# A minibinder at the strand edge of a Nostoc isochorismatase family protein

A cysteine on an accessible β-strand lay at the centre of the binding site on the target, an isochorismatase family protein from Nostoc sp. The starting binder had 78 residues.

Target sequence, possibly a single domain: MINQISKIYLCGVETDSCIFQTAIDSFERGIEPVIIEDACFSADGQQAYDAGIFLLKRNIGKNQIQMSNQILEKIS

Starting binder: PKNKIKPLSIRVEKRKDKNGREYLRINILAEQGGKEVLIIADGEFETEKDKENQRKQLKILEEILGLKGLLIKLVEEN

The two are predicted to dock like this:
Amino acid sequence: MINQISKIYLCGVETDSCIFQTAIDSFERGIEPVIIEDACFSADGQQAYDAGIFLLKRNIGKNQIQMSNQILEKIS
Amino acid sequence: PKNKIKPLSIRVEKRKDKNGREYLRINILAEQGGKEVLIIADGEFETEKDKENQRKQLKILEEILGLKGLLIKLVEEN
């Protein structure tokens, strides 16, 4: 049983749908969402991807959208 | 290192989106700085572009977690 998850890292498809929904749900529950930006995609194209990233920054904070290189530097 | 993400368990789940399309979710429970964290990775394998994107995603996760090809193997087995 998982108790007291502090942070969730999110990547994959779709940046503008499931990933976005999971990030918002986590944020509302007090779990810190981190989006691995370069590991996220949107099959509906660049406009859908950009919309997802825009709304993520607006809703969970621009600092929560991180490149994998940035994460690797922090964990090394 | 205290900030290192140490994987504890890895589950691969087949799921369906709201349109009935299958996708895979990789659910990784890990430990970072003495606390439990989750890594959620969703991917589809229908087109060659989907597969290319999935491999990029998995390579990134393997580097972050130190898994040396394990995630790619698990996904290919499902």

All structures and outcomes here were computed, and none was measured in an experiment.

The binder's third strand paired with the target from Ser6 to Val13, passing the central Cys11. Its first helix lay across target Phe41, Ala39 and Leu72. Each variant carried substitutions in the running best, initially the starting binder.

## Leu29Ile/Gln32Ile/Asp42Phe

Binder Leu29 grazed target Ile5, Gln32 hydrogen-bonded to target Tyr9, and Asp42 paired with the target backbone at Cys11 and Val13. The substitutions rendered the binder less sticky in prediction. Phe42 reached target Cys18, Ile19 and Thr22, while Ile32 traded its hydrogen bond for contact with target Ile75. Losses at target Ser6 and Tyr9 may have contributed, but no single cause was isolated.

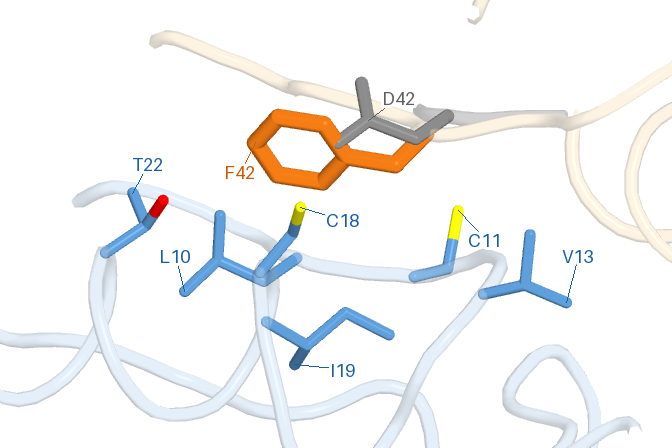
Asp42Phe, with the old side chain gray, the new one orange, and target residues including Cys18, Ile19 and Thr22 blue. In every panel, a dashed line is a polar contact in that particular model; the text counts only contacts that most of the models share.

## Leu29Ala/Lys35Ser/Ile60Asn

Binder Leu29 and Lys35 lay by target Ile5 and Ser6, and helical Ile60 rested on target Asp38, Ala39 and Ser68. When the substitutions were introduced, predicted binding was greatly weakened. The binder could not be placed reliably, so a cost for making position 60 polar was only a chemical inference.

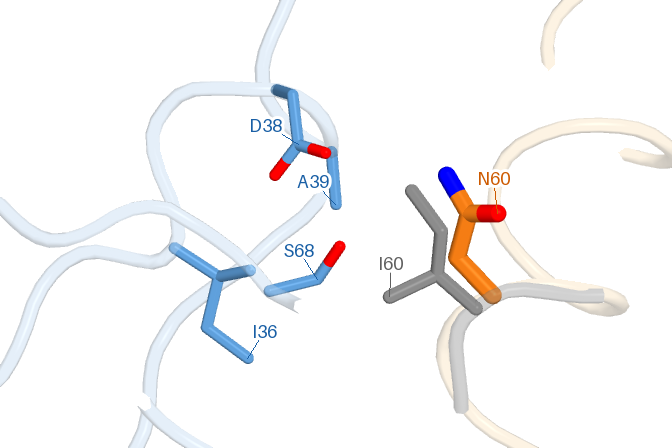
Ile60Asn with target Ile36, Asp38, Ala39 and Ser68.

## Glu36Asp/Ile60Phe

Binder Glu36 held target Ser6 through its backbone, and Ile60 covered target Asp38, Ala39 and Ser68. The computed consequence was much worse binding. Asp36 kept the backbone bonds, but Phe60 left target Asp38 and Ala39 for Ile36 and Leu72, suggesting that a ring fitted poorly in the isoleucine's place.

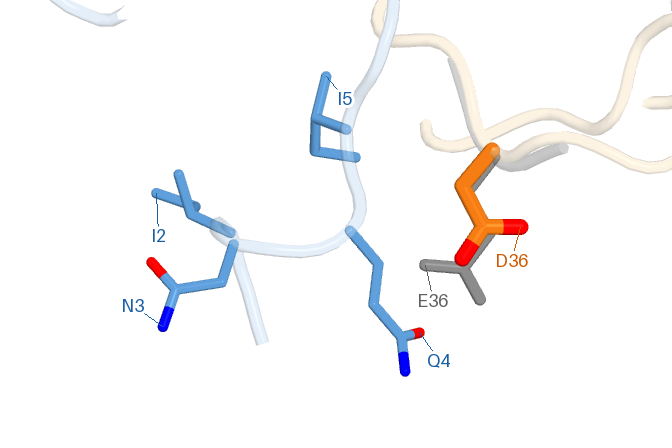
Glu36Asp with target Ile2, Asn3, Gln4 and Ile5.

## Leu29Met/Val37Tyr

On the binder's second and third strands, Leu29 brushed target Ile5 and Val37 leaned on target Lys7. Carrying this pair, the modelled complex appeared far less stable than the running best. Met29 settled against target Ile5 and Tyr37 reached target Tyr9, which lost its contacts with binder Ile5 and Gln32. The added ring may have crowded its neighbours.

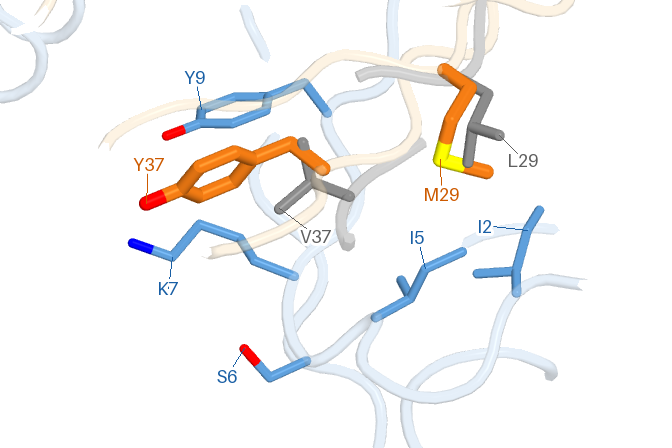
Leu29Met/Val37Tyr with target Ile5, Lys7 and Tyr9.

## Leu38Glu/Ile39Gln/Ile60Val

Binder Leu38 and Ile39 lay against target Ile8 and Tyr9, while Ile60 spanned target Asp38, Ala39 and Ser68. The changes were predicted to make the binder far less sticky. The strand contacts survived, but Val60 retained only target Ala39. Reduced helix packing, a more polar neighbour for target Tyr9, or both could have been responsible.

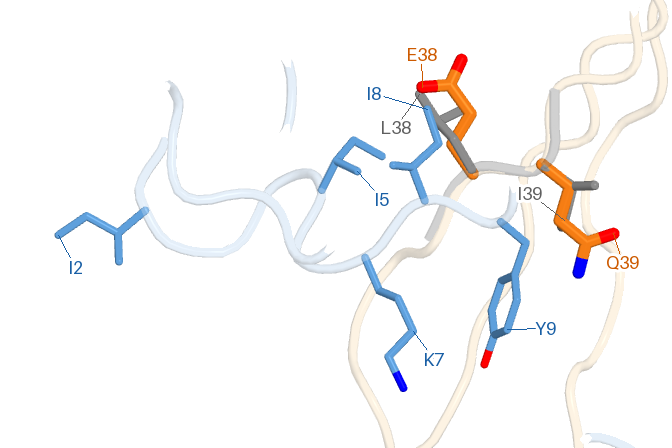
Leu38Glu/Ile39Gln with target Lys7, Ile8 and Tyr9.

## Arg25Lys/Val37Met

Binder Arg25, on the second strand, skimmed target Thr22, and Val37 touched target Lys7. With both replaced, predicted binding was essentially unchanged, and the variant was set aside. Met37 added target Tyr9, whose hydrogen bond to binder Gln32 disappeared. That bond was apparently dispensable here, perhaps offset by new packing elsewhere.

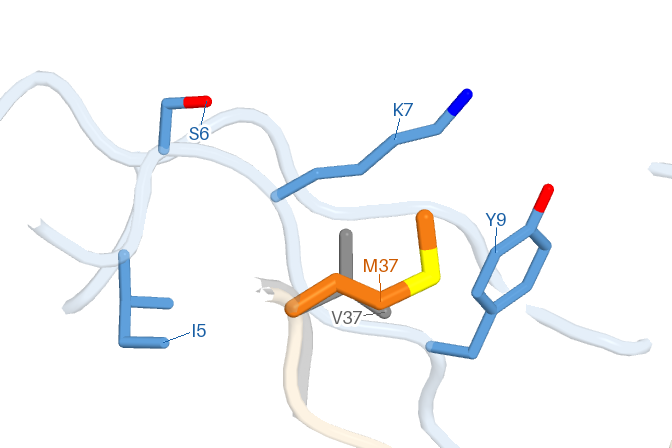
Val37Met with target Ser6, Lys7 and Tyr9.

## Arg25Ile/Ile40Leu/Asn53Asp

Binder Arg25 lay near target Thr22, Ile40 against target Ile8 and Leu10, and Asn53 on target Phe41. Computed binding held, and the starting binder remained the running best. Leu40 and Asp53 kept their predecessors' partners, which probably explained the tolerance.

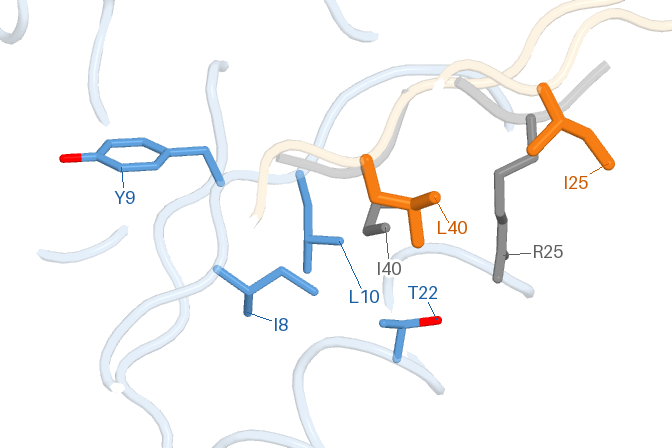
Arg25Ile/Ile40Leu with target Ile8, Leu10 and Thr22.

## Glu36Lys/Gln57Met/Lys59Asn

Binder Glu36 paired with target Ser6. In the first helix, Gln57 touched target Cys11 and Ala39, while Lys59 had no lasting partner. Carrying these substitutions, the modelled complex appeared more stable, and the variant became the running best. Partners at these positions were unchanged, and binder Ala41 gained target Cys11. Methionine plausibly suited that nonpolar patch better than an amide, although its contribution was not isolated.

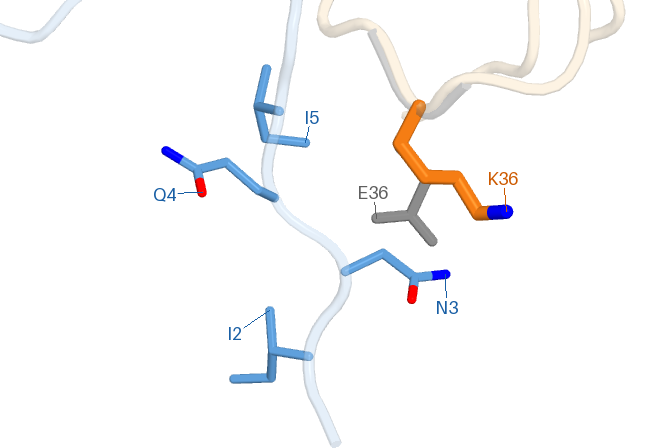
Glu36Lys with target Ile2, Asn3, Gln4 and Ile5.

## Glu44Tyr/Asn53Arg

Glu44, in a binder loop, sat near the like charge of target Glu14, and Asn53 touched target Phe41. The pair rendered the binder stickier in prediction and was carried forward. Tyr44 lay against target Val13, and Arg53 stayed on target Phe41. Relief of charge repulsion was a likely reason, though arginine also packs well against aromatic rings.

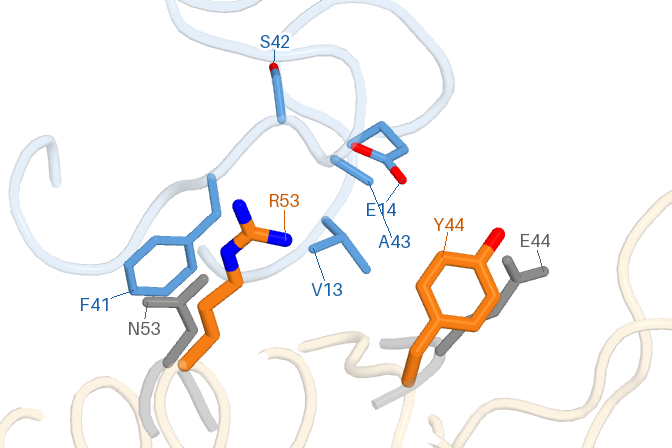
Glu44Tyr/Asn53Arg with target Val13, Glu14 and Phe41.

## Glu63Arg/Leu70Glu

Binder Glu63 only grazed target Leu72, and Leu70, in the second helix, made no persistent contact. When both were replaced, predicted binding was essentially unchanged, and neither change was kept. Arg63 rested on target Leu72 and Glu70 remained unengaged, so the added contact seemed to be worth little.

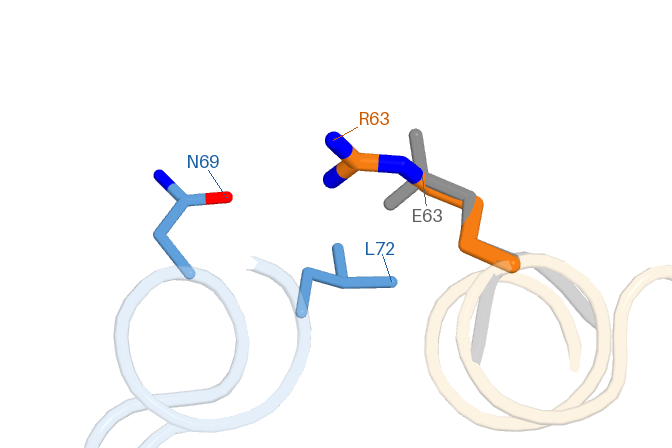
Glu63Arg with target Asn69 and Leu72.

## Asp42Ser/Glu63Arg

Binder Asp42 paired with target Cys11 and Val13, and Glu63 bordered target Leu72. Binding held in the calculation, leaving the running best in place. Arg63 again met target Leu72. Ser42 preserved the pairing, as expected of hydrogen bonds made by the main chain.

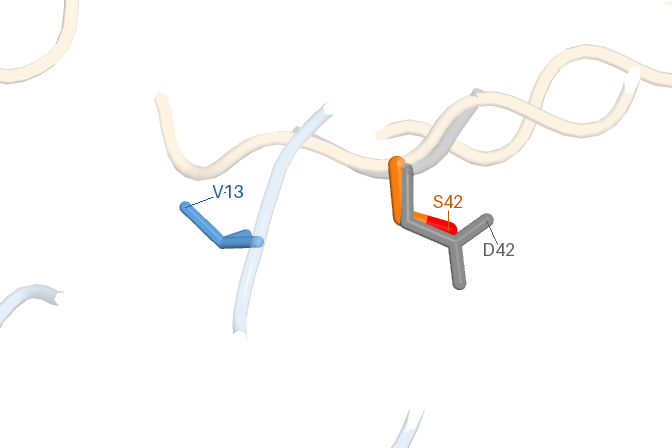
Asp42Ser with target Val13.

## Leu38Ile/Asp42Tyr

Both binder positions paired with the target backbone, and Leu38 also touched target Ile5 and Ile8. With these substitutions, the modelled complex appeared about as stable as the running best, which was retained. Ile38 kept those contacts, while Tyr42 reached target Cys18 and Ile19 and hydrogen-bonded to Thr22. The contacts did not explain why this wider footprint brought no gain.

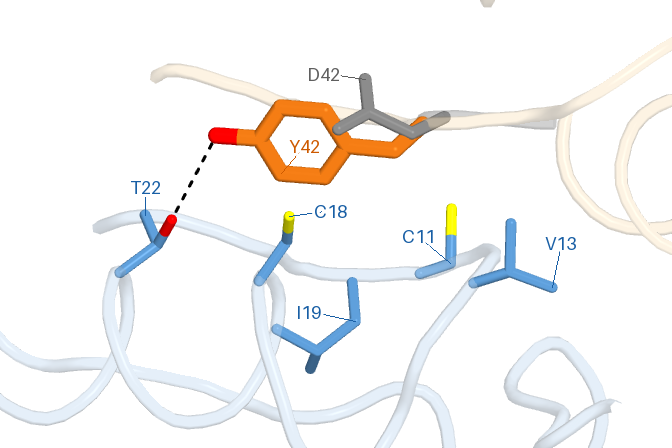
Asp42Tyr with target Cys18, Ile19 and Thr22.

## Leu29Lys/Leu38Glu/Met57Phe

Binder Leu29 brushed target Ile5, Leu38 touched target Ile5 and Ile8, and Met57 covered target Cys11 and Ala39. The changes left the binder no more or less sticky in prediction and were dropped. Glu38 lost target Ile8 but stayed paired, and Phe57 shifted from target Cys11 toward Gly12 and Phe41. This tolerance suggested that Leu38Glu/Ile39Gln/Ile60Val had suffered mainly at position 39 or 60.

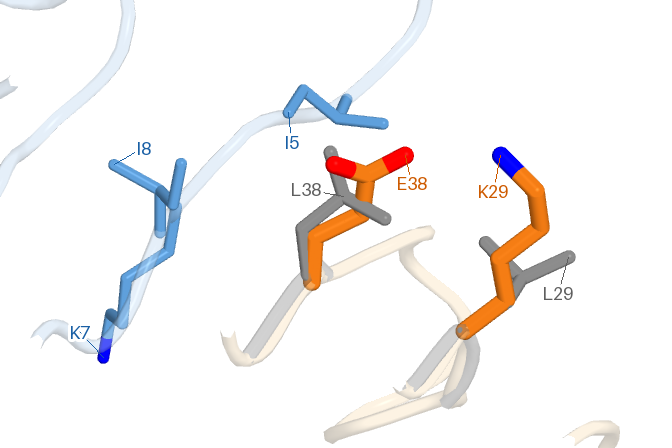
Leu29Lys/Leu38Glu with target Ile5, Lys7 and Ile8.

## Lys56Leu/Met57Lys/Ile64Gln

Along the binder's first helix, Lys56 met target Phe41, Met57 met target Cys11 and Ala39, and Ile64 met target Ile36, Ile71 and Leu72. When the substitutions were introduced, predicted binding was severely weakened. Leu56 scarcely reached target Phe41, Lys57 kept only target Cys11, and Gln64 only target Leu72. Placing charged and polar groups against nonpolar surfaces probably loosened the helix's hold.

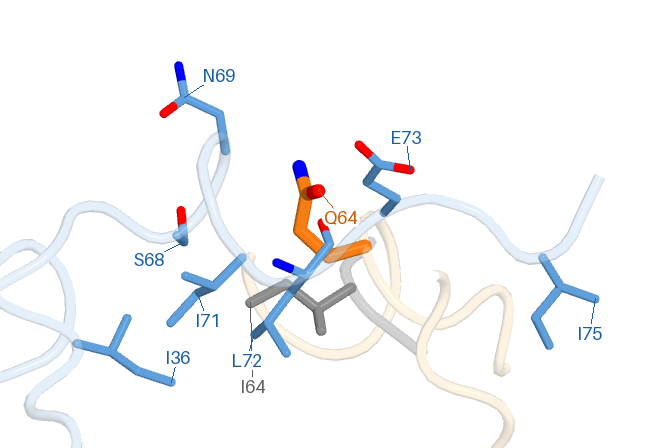
Ile64Gln with target Ile36, Ile71, Leu72 and Ile75.

## Ala41Gly/Gly43Glu

On the binder's third strand, Ala41 and Gly43 made glancing contact with target Cys11 and Val13. Computed binding held, and the running best stood. Glu43 gained packing against target Val13, perhaps balancing contacts lost at target Leu10 and Ala39.

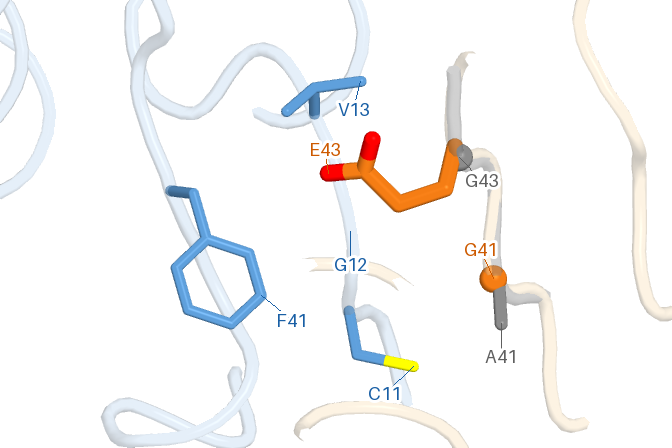
Ala41Gly/Gly43Glu with target Cys11, Gly12, Val13 and Phe41.

## Leu29Arg/Gly43Tyr

Binder Leu29 and Gly43 lightly touched target Ile5 and Val13. Carrying this pair, the modelled complex appeared less stable, and the variant was discarded. Neither new side chain found a steady partner, and binder Lys56 and Ile64 lost target Phe41 and Ile36, respectively. An indirect shift of the helix was one possible cause.

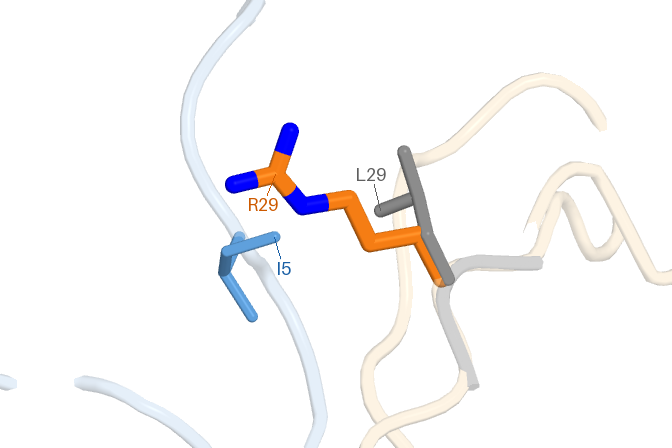
Leu29Arg with target Ile5.

## Lys36Leu/Arg53Gln/Lys73Arg

Binder Lys36 paired with target Ser6, Arg53 lay on target Phe41, and Lys73, in the second helix, had no regular partner. The substitutions made the binder no more or less sticky in prediction and were not kept. Leu36 added target Ile5, and Gln53 stayed on target Phe41. Positive charge thus seemed unnecessary at either position, hinting that Met57 and Tyr44 had mattered more in the earlier gains.

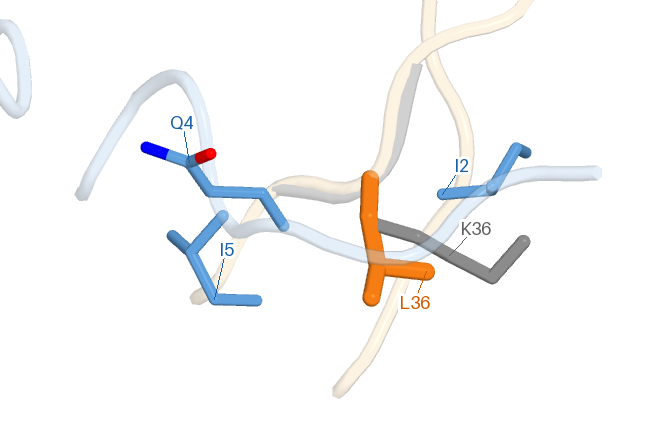
Lys36Leu with target Ile2, Gln4 and Ile5.

## Glu36Lys/Glu44Tyr/Asn53Arg/Gln57Met/Lys59Asn

The best design overall carried these five substitutions. It was predicted to bind better than the starting binder, with a confidently modelled interface.

Final binder: PKNKIKPLSIRVEKRKDKNGREYLRINILAEQGGKKVLIIADGYFETEKDKERQRKMLNILEEILGLKGLLIKLVEEN

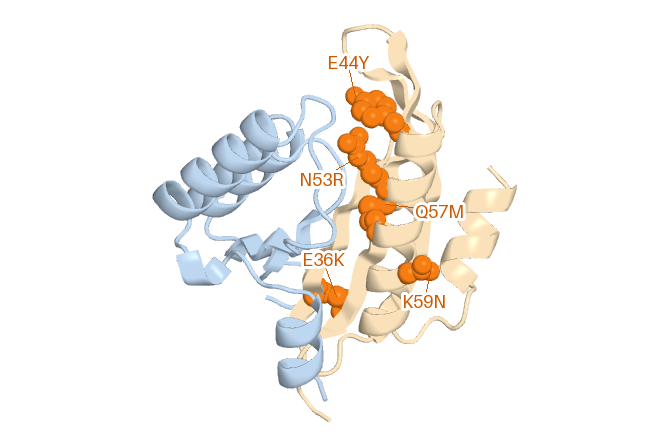
The final complex, with the target pale blue, the binder pale orange, and side chains that differ from the start as orange spheres.

## What the target wanted from a binder

The predictions favored a strand paired with the target through the backbones of binder positions 36, 38, 40 and 42. Side chains at 36, 38 and 42 could vary widely, and either isoleucine or leucine served at 40. Beside target Tyr9, the better designs kept valine or methionine at binder position 37 and isoleucine at 39.

On the binder's helix, they favored nonpolar packing: methionine or phenylalanine at 57 and isoleucine at 60 and 64, alongside the unvaried Leu61. Binder Lys56 and a tolerant position 53 covered target Phe41. Near target Glu14, the favored design had tyrosine in place of an acid at binder position 44.

The predictions argued most consistently against replacing binder Ile60, since variants with a smaller, an aromatic or a polar residue there all fared far worse. Large losses also accompanied Val37Tyr, Ile39Gln and Lys56Leu/Met57Lys/Ile64Gln, although no substitution was tested alone. Extra peripheral contacts often brought no predicted gain, and keeping the helix closely fitted appeared to matter more.